Q: What is the target?

A: Dephospho-CoA kinase from Planctomycetota, the enzyme that completes coenzyme A synthesis. The sequence may cover just one domain.

Q: The target sequence is: MTTSRAPVVGLIGGIGSGKSALARWVAGQRNVRILDADSAGHRALQNEAVRQRLCERFGEEILDETGVVSRPQLAAIVFGITPEHRQHRETLEQIVHPVIREDIRAQLQQAAADPAVELILLDAALLLEAGWNELCDAVVFVDTPRTIRQQRVQSNRNWSEDELQRREANQRSVTEKRAAADAVVDNSRSIEVAGGQFLEWFERQFRAPDCGRNQAGLAPA

The starting design, a 67-residue minibinder, is: RRRRRRRDEEDEEEELEELAEELMYFMYRMYSLLFPEDDGGEGDEEEFEEFMRVIERAEEQIREALQ

Predicted complex (target, then binder):
Amino acid sequence: MTTSRAPVVGLIGGIGSGKSALARWVAGQRNVRILDADSAGHRALQNEAVRQRLCERFGEEILDETGVVSRPQLAAIVFGITPEHRQHRETLEQIVHPVIREDIRAQLQQAAADPAVELILLDAALLLEAGWNELCDAVVFVDTPRTIRQQRVQSNRNWSEDELQRREANQRSVTEKRAAADAVVDNSRSIEVAGGQFLEWFERQFRAPDCGRNQAGLAPA
Amino acid sequence: RRRRRRRDEEDEEEELEELAEELMYFMYRMYSLLFPEDDGGEGDEEEFEEFMRVIERAEEQIREALQ
């Protein structure tokens, strides 16, 4: 292989950390491709083959009035304590996970094929929980104090503290996420300050003259 | 009698705790599919509220079963 691909960097952070805004800012500075893993589940539910299989197994009652898979109806079928609920969870995973995984893989492959792309950012709220870090050359934690994150979700999404707490309970803690990252970007101030920190780290890690290996121990081919 | 019944209760409680852990792990794997959330914050509020009603009911059922 005579051509190396752009590095893949995963972004993680607590809810409300601003990691997606950071990704967009960096994409405004460099030729960056942002992979949107957070929407992959939604796209999978809109996939016609997935809808057909879900209807075959769960009935057409899982569709809303527009013919789209209803997430609340799926939740009702899979969240429960009976053996039937457990069987439904296994069925749902078997139908949707291959499609979600292929969606992410296809996006990555397309971005990696463009020689003008300098950097691929994988922006996924559940990057660690879903194991997507295995696709990354490095993972960066976007560090934002919880008080700021709470203010952002209250302002931007109108979430109560209770709602924020419930959603945080469905993810790894920020302490675990920080410990898992190869680098930390301080996003307690402006996005420009955080983006500058990211770009300095990126240049040092992947653009330096002696960059013969990445944080994951991989060497360029 | 108490010992035999206590063992049955321990087995049942252990199964419920395993179920609760299973549901938590399932949520980790399926969160983006089942719980619309993103930094952009402009999802379907009605759908999200229906989500939360289902989730809260399931969590209550587990909590009651573990008492």
């Amino acid at each position: 292989m005579t051509t190396s691909r752009a590095p893949v960097v995963g972004l993680i952070g607590g809810i409300g950390s601003g990691k997606s805004a950071l990704a967009r800012w960096v994409a405004g500075q460099r030729n960056v491709r942002i992979l949107d893993a957070d929407s992959a589940g939604h796209r999978a539910l809109q996939n016609e083959a997935v809808r057909q299989r879900l209807c075959e197994r769960f009935g057409e009652e899982i569709l809303d009035e527009t013919g789209v898979v209803s997430r609340p109806q799926l939740a009702a079928i899979v969240f429960g304590i009976t053996p039937e609920h457990r069987q439904h969870r296994e069925t749902l995973e078997q139908i949707v996970h291959p499609v979600i995984r292929e969606d992410i893989r296809a996006q990555l492959q397309q971005a990696a094929a463009d020689p003008a792309v300098e950097l691929i950012l994988l922006d996924a709220a559940l990057l660690l929980e879903a194991g997507w870090n295995e696709l990354c050359d490095a993972v960066v934690f976007v560090d934002t104090p919880r008080t700021i994150r709470q203010q952002r979700v209250q302002s931007n999404r109108n979430w109560s503290e209770d709602e924020l707490q419930r959603r945080e309970a469905n993810q790894r803690s920020v302490t675990e996420k920080r410990a898992a990252a190869d680098a930390v970007v301080d996003n307690s101030r402006s996005i420009e300050v955080a983006g500058g920190q990211f770009l300095e780290w990126f240049e040092r890690q992947f653009r330096a003259p002696d960059c013969g290996r990445n944080q994951a121990g991989l060497a360029p081919a | 009698r108490r010992r035999r019944r206590r063992r049955d209760e321990e087995d049942e409680e252990e199964e419920l705790e395993e179920l609760a852990e299973e549901l938590m792990y399932f949520m980790y794997r399926m969160y983006s599919l089942l719980f619309p959330e993103d930094d952009g914050g402009e999802g379907d509020e009605e759908e999200f509220e229906e989500f939360m009603r289902v989730i809260e009911r399931a969590e209550e059922q587990i909590r009651e079963a573990l008492q």

Where does it sit?

A: Its two helices and connecting loop lie against target helices and loops that mix hydrophobic residues, such as L45, F79 and L92, with charged ones, such as R71, E93 and R167. All structures and binding effects here are computed, not measured. Each variant is compared with the reference, the best design so far.

Q: What does E22R+F35R+M52V do?

A: Computed binding goes down, and the start remains the reference. The variant has no reliable pose, so any explanation is tentative. Binder E22, in the first helix, forms salt bridges with target R86 and R89, which an arginine might repel. The binder's F35 and M52 make little contact to begin with, but no edit is tested alone.

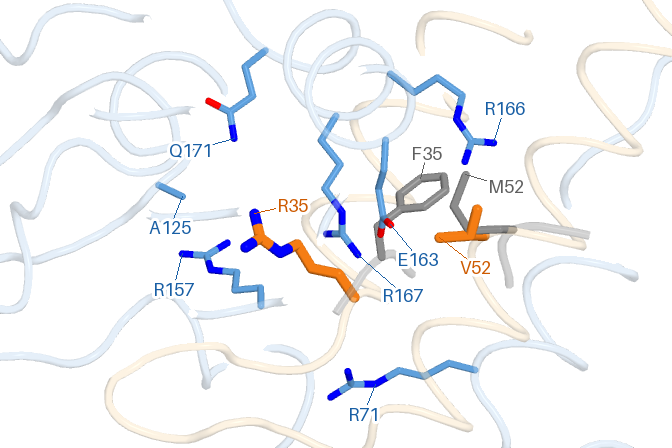
F35R and M52V overlaid on the earlier pose near target R71, R166 and R167, with old side chains gray, new ones orange and target residues blue. The close-ups each come from a single predicted structure, whose polar contacts are dashed; only those that persist from model to model count as bonds in the text.

Q: And L19F+L33M+D38L?

A: The set is predicted to be neutral and is not kept. In the first helix, F19 extends from target I81 to P83 and R86, while M33 leaves target G41, L45, L92 and V96 for H97 and I100. In the loop, L38 exchanges a backbone hydrogen bond to target R157 for packing against R167. Gains and losses may cancel.

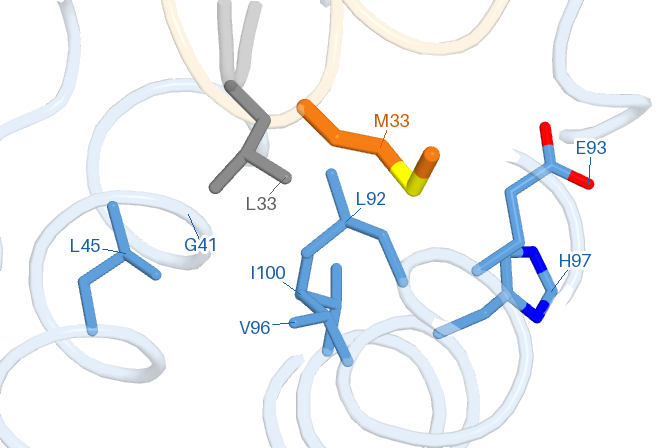
L33M with target G41, L45, L92, V96, H97 and I100.

Q: What about L33E?

A: It is predicted to improve binding greatly, and it becomes the reference. The leucine's hydrophobic packing and backbone hydrogen bond to target R71 give way to a backbone-to-backbone bond with target H42. The pose shifts, bringing binder Y28 into a hydrogen bond with target R166 and binder M30 against target L74. The gain may come from this repositioning, since the glutamate's own contact hardly explains it.

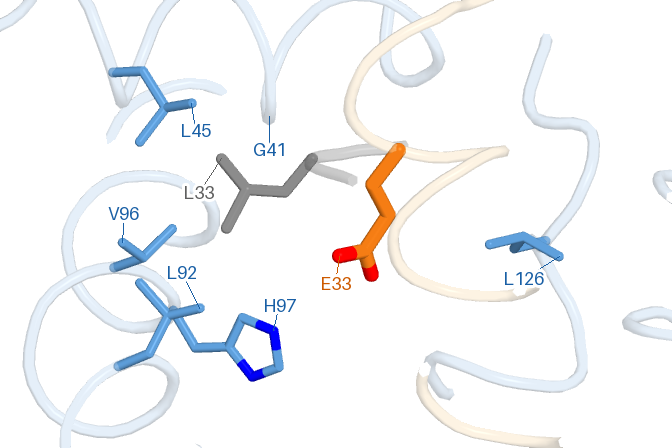
L33E with target G41, L45, L92, V96 and H97.

Q: How does E47G fare, in the second helix?

A: It is predicted to be severely damaging and is dropped. Binder E47 packs against target R71 and P72, forming both a salt bridge with R71 and a hydrogen bond to its backbone. Glycine has no side chain to do this and tends to weaken helices. Either could matter, though the variant's pose is too uncertain to tell.

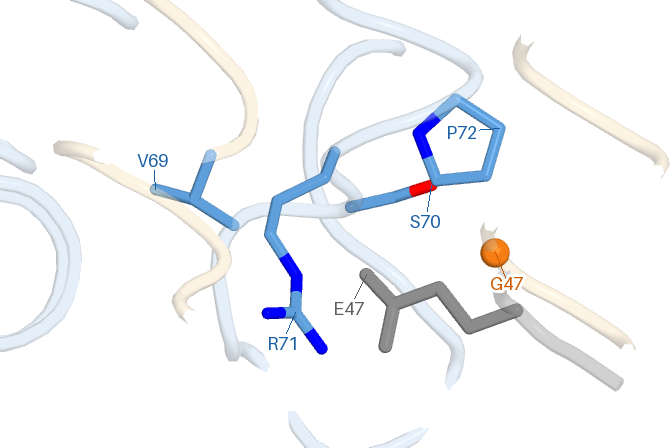
E47G overlaid on the earlier pose beside target S70, R71 and P72.

Q: What happens with L34W, at the end of the first helix?

A: Computed binding goes up, making this the reference. Binder L34 touches target G41, L45 and R71. Tryptophan keeps the latter two, along with a backbone hydrogen bond to R71, and also reaches target L74 and L92. Its broad ring probably fills this hydrophobic patch better, even though binder M30 loses touch with those same two leucines.

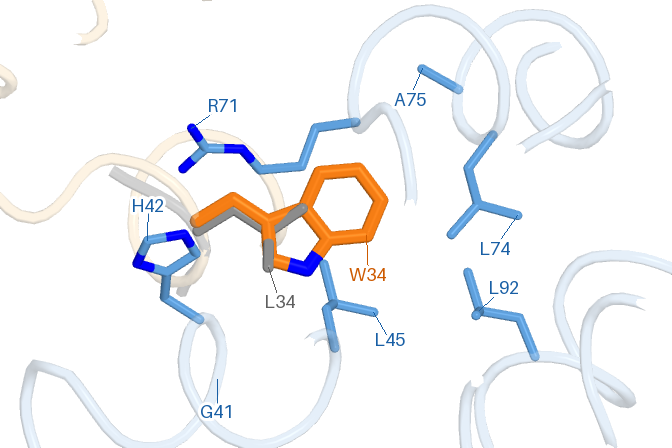
L34W among target G41, L45, R71, L74 and L92.

Q: And I55W, in the second helix?

A: It is predicted to be tolerated, and the reference stands. Both side chains rest on target F79, so the extra bulk finds no new partner. Elsewhere, some contacts form while others go, including those of binder F26 and W34 with target L92.

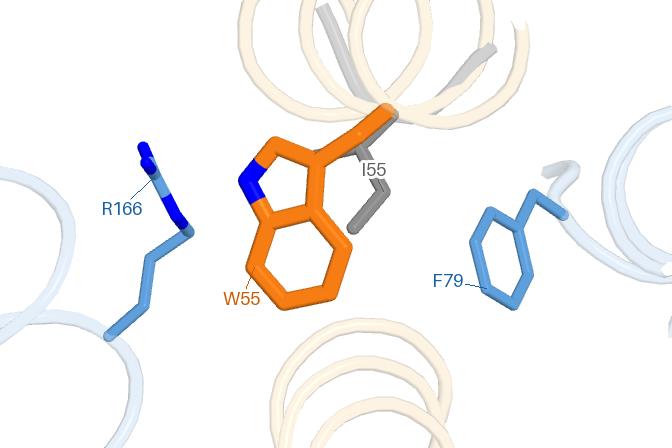
I55W beside target F79 and R166.

Q: What does W34Y do?

A: It is predicted to impair binding sharply, so tryptophan stays. Tyrosine keeps the backbone bond to target R71 and touches G41 and L45, but no longer reaches L74 or L92. A smaller ring with a polar tip seems poorly suited to this patch.

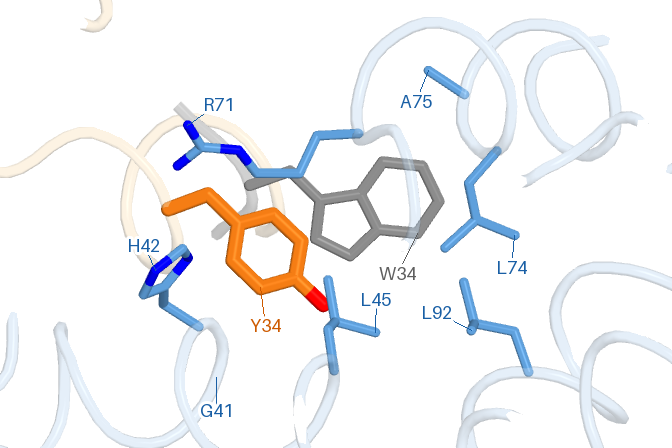
W34Y among target G41, L45, R71, L74 and L92.

Q: What about E15Q+F26N+F51M?

A: The combination is predicted to be strongly deleterious and is discarded. In the first helix, F26 lies against target F79, R89, L92 and E93, whereas the small, polar asparagine makes no lasting contact. In the second, M51 keeps target P72 and A75 and adds R71, but loses F79. Binder E15 only grazes the target. Losing both rings around target F79 is a plausible cause, though their shares cannot be separated.

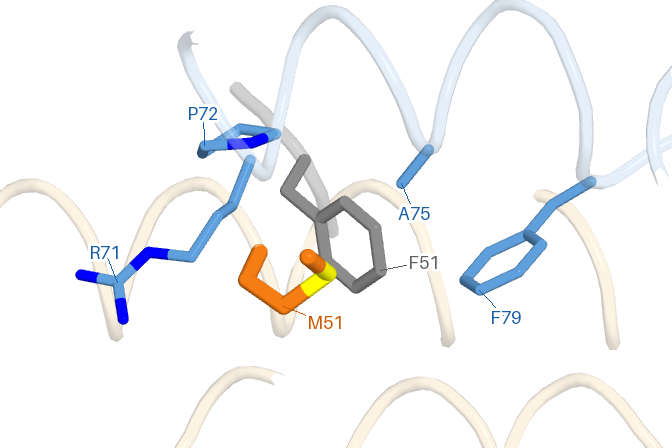
F51M with target R71, P72, A75 and F79.

Q: And R29Q, in the first helix?

A: Computed binding is about the same, so arginine stays. Its salt bridge with target E93 becomes a hydrogen bond, and the glutamine also leans on target L126. A neutral polar partner apparently serves as well as a charge here.

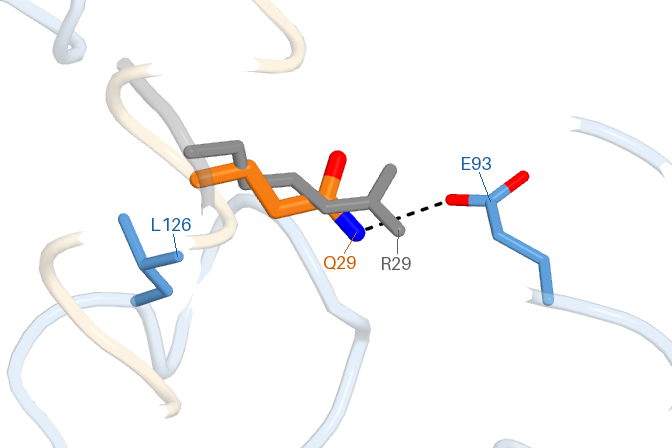
R29Q with target E93 and L126.

Q: How does L19E fare?

A: It is predicted to be neutral and is not adopted. Binder L19 covers target I81, T82, P83 and R86. Glutamate retains the packing on I81 and forms salt bridges with target R86 and R89, so charge pairing may offset the lost hydrophobic contact.

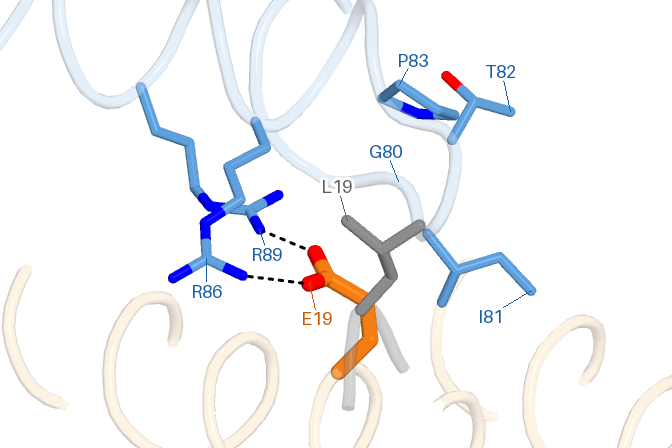
L19E with target I81, T82, P83, R86 and R89.

Q: What happens with W34F?

A: Computed binding goes down, though less than with tyrosine, and the reference is unchanged. Like leucine and tyrosine, phenylalanine touches target G41, L45 and R71 but misses L74 and L92. This suggests that reach matters more than simply having a ring. Tyrosine's hydroxyl may carry an added cost in these hydrophobic surroundings.

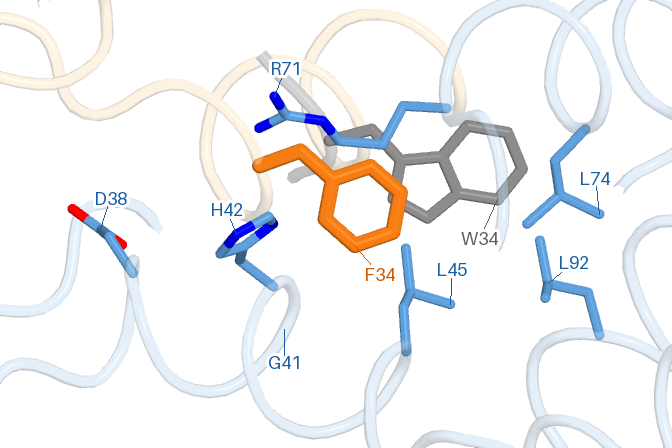
W34F among target G41, L45, R71, L74 and L92.

Q: What about D44V+E50A+A58T, all in the second helix?

A: Together they are predicted to be tolerated, but are not carried forward. Binder V44 gives up the aspartate's salt bridge to target R71, A50 still touches target P72, and T58 sits more fully against target F79. That bridge may be dispensable, or the other edits may compensate.

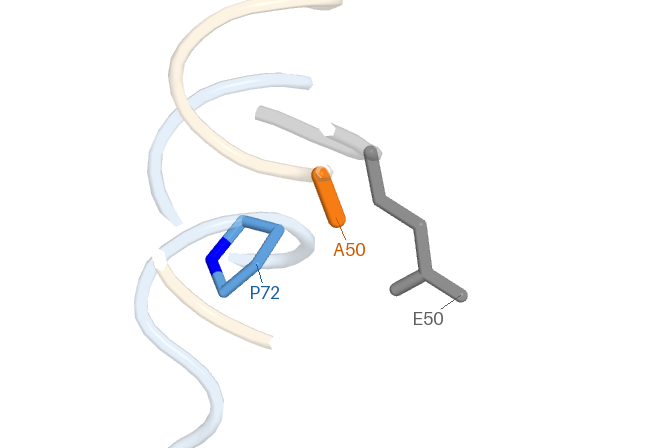
E50A beside target P72.

Q: And Y31L+E45Q+F48K?

A: This variant is predicted to be beneficial and becomes the reference. In the first helix, L31 still packs against target R167 but lacks the tyrosine's hydrogen bond. In the second, position 45 has no stable contact before or after, while K48 replaces an unengaged phenylalanine and pairs with target E163, despite the like charge of R167 nearby. Binder E59 also gains a salt bridge to target R166. The new charge pairs may help, but no single edit can be credited.

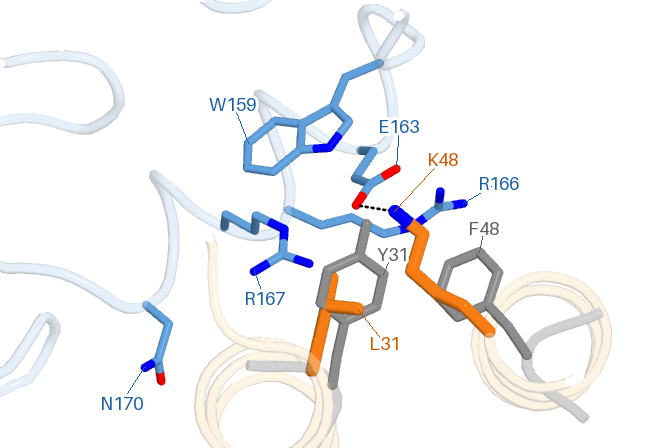
Y31L and F48K near target E163, R166 and R167.

Q: What does L16Q+E22L+F51Y do?

A: It is predicted to impair binding and is set aside. Binder Q16 loses the leucine's contact with target I81, and L22 loses the glutamate's salt bridge to target R86. Between them, binder L19 comes away from target I81, T82 and P83. Y51 keeps the phenylalanine's partners, so loosening along the first helix seems the likelier cause, although the edits are not separated.

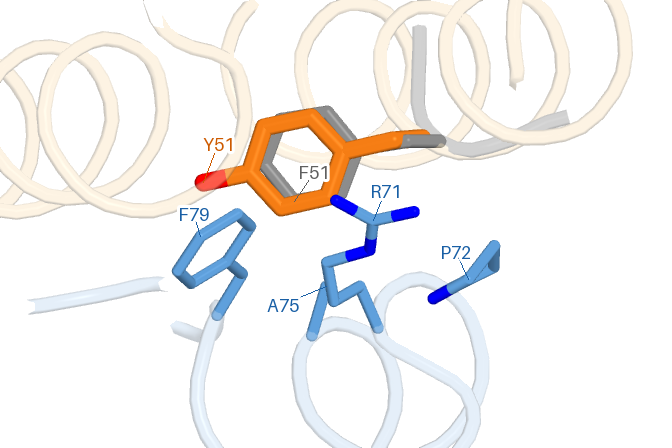
F51Y with target R71, P72, A75 and F79.

Q: And S32Q, in the first helix?

A: Computed binding holds level, and serine stays. Glutamine keeps the contact with target L126, reaches A125 and hydrogen-bonds to R167. The contacts do not explain why these additions bring no gain.

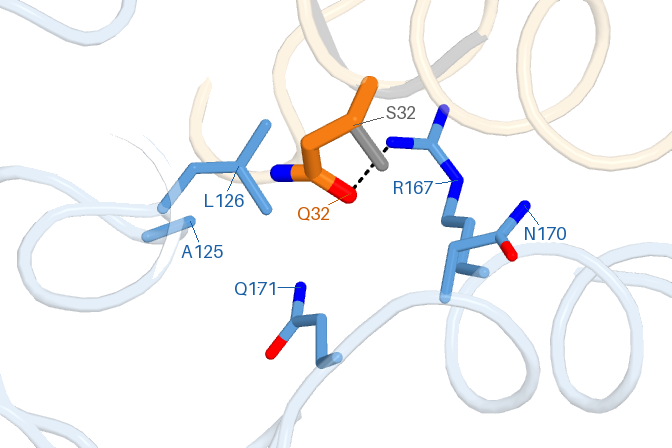
S32Q with target A125, L126 and R167.

Q: Which design is best overall?

A: The one carrying Y31L+L33E+L34W+E45Q+F48K. It is predicted to bind far better than the start, with a confidently modelled interface.

Its sequence is: RRRRRRRDEEDEEEELEELAEELMYFMYRMLSEWFPEDDGGEGDQEEKEEFMRVIERAEEQIREALQ

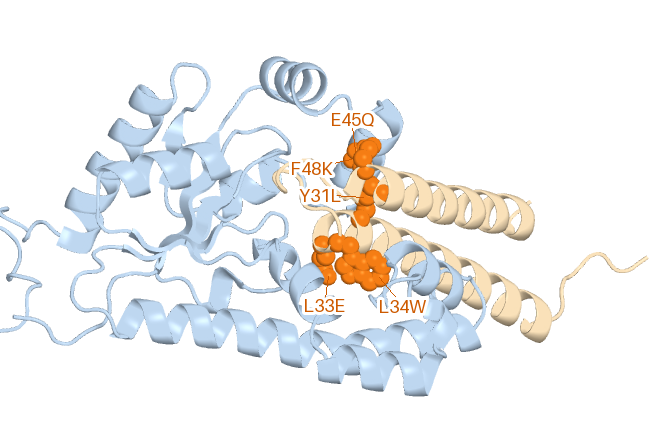
The whole final complex, with the target pale blue, the binder pale orange and side chains that differ from the start as orange spheres.

Q: What does this target want from a binder?

A: The predictions favor tryptophan at binder position 34, spanning target L45, R71, L74 and L92, and glutamate at 33, which comes with a shifted pose. They also favor an acidic side chain at 47 to hold target R71.

On evidence from combined edits only, they favor aromatic rings at binder 26 and 51 around target F79, leucine at 16 against target I81, and glutamate at 22 facing target R86. Lysine at 48, opposite target E163, is favored as a package with leucine at 31 and glutamine at 45. Binder positions 19, 29, 32 and 55 accept the alternatives tried, without predicted gain.

The predictions argue against smaller rings at binder 34, especially tyrosine, and against glycine at 47. More tentatively, they discourage a small polar residue at 26 and removing or reversing the charge at 22.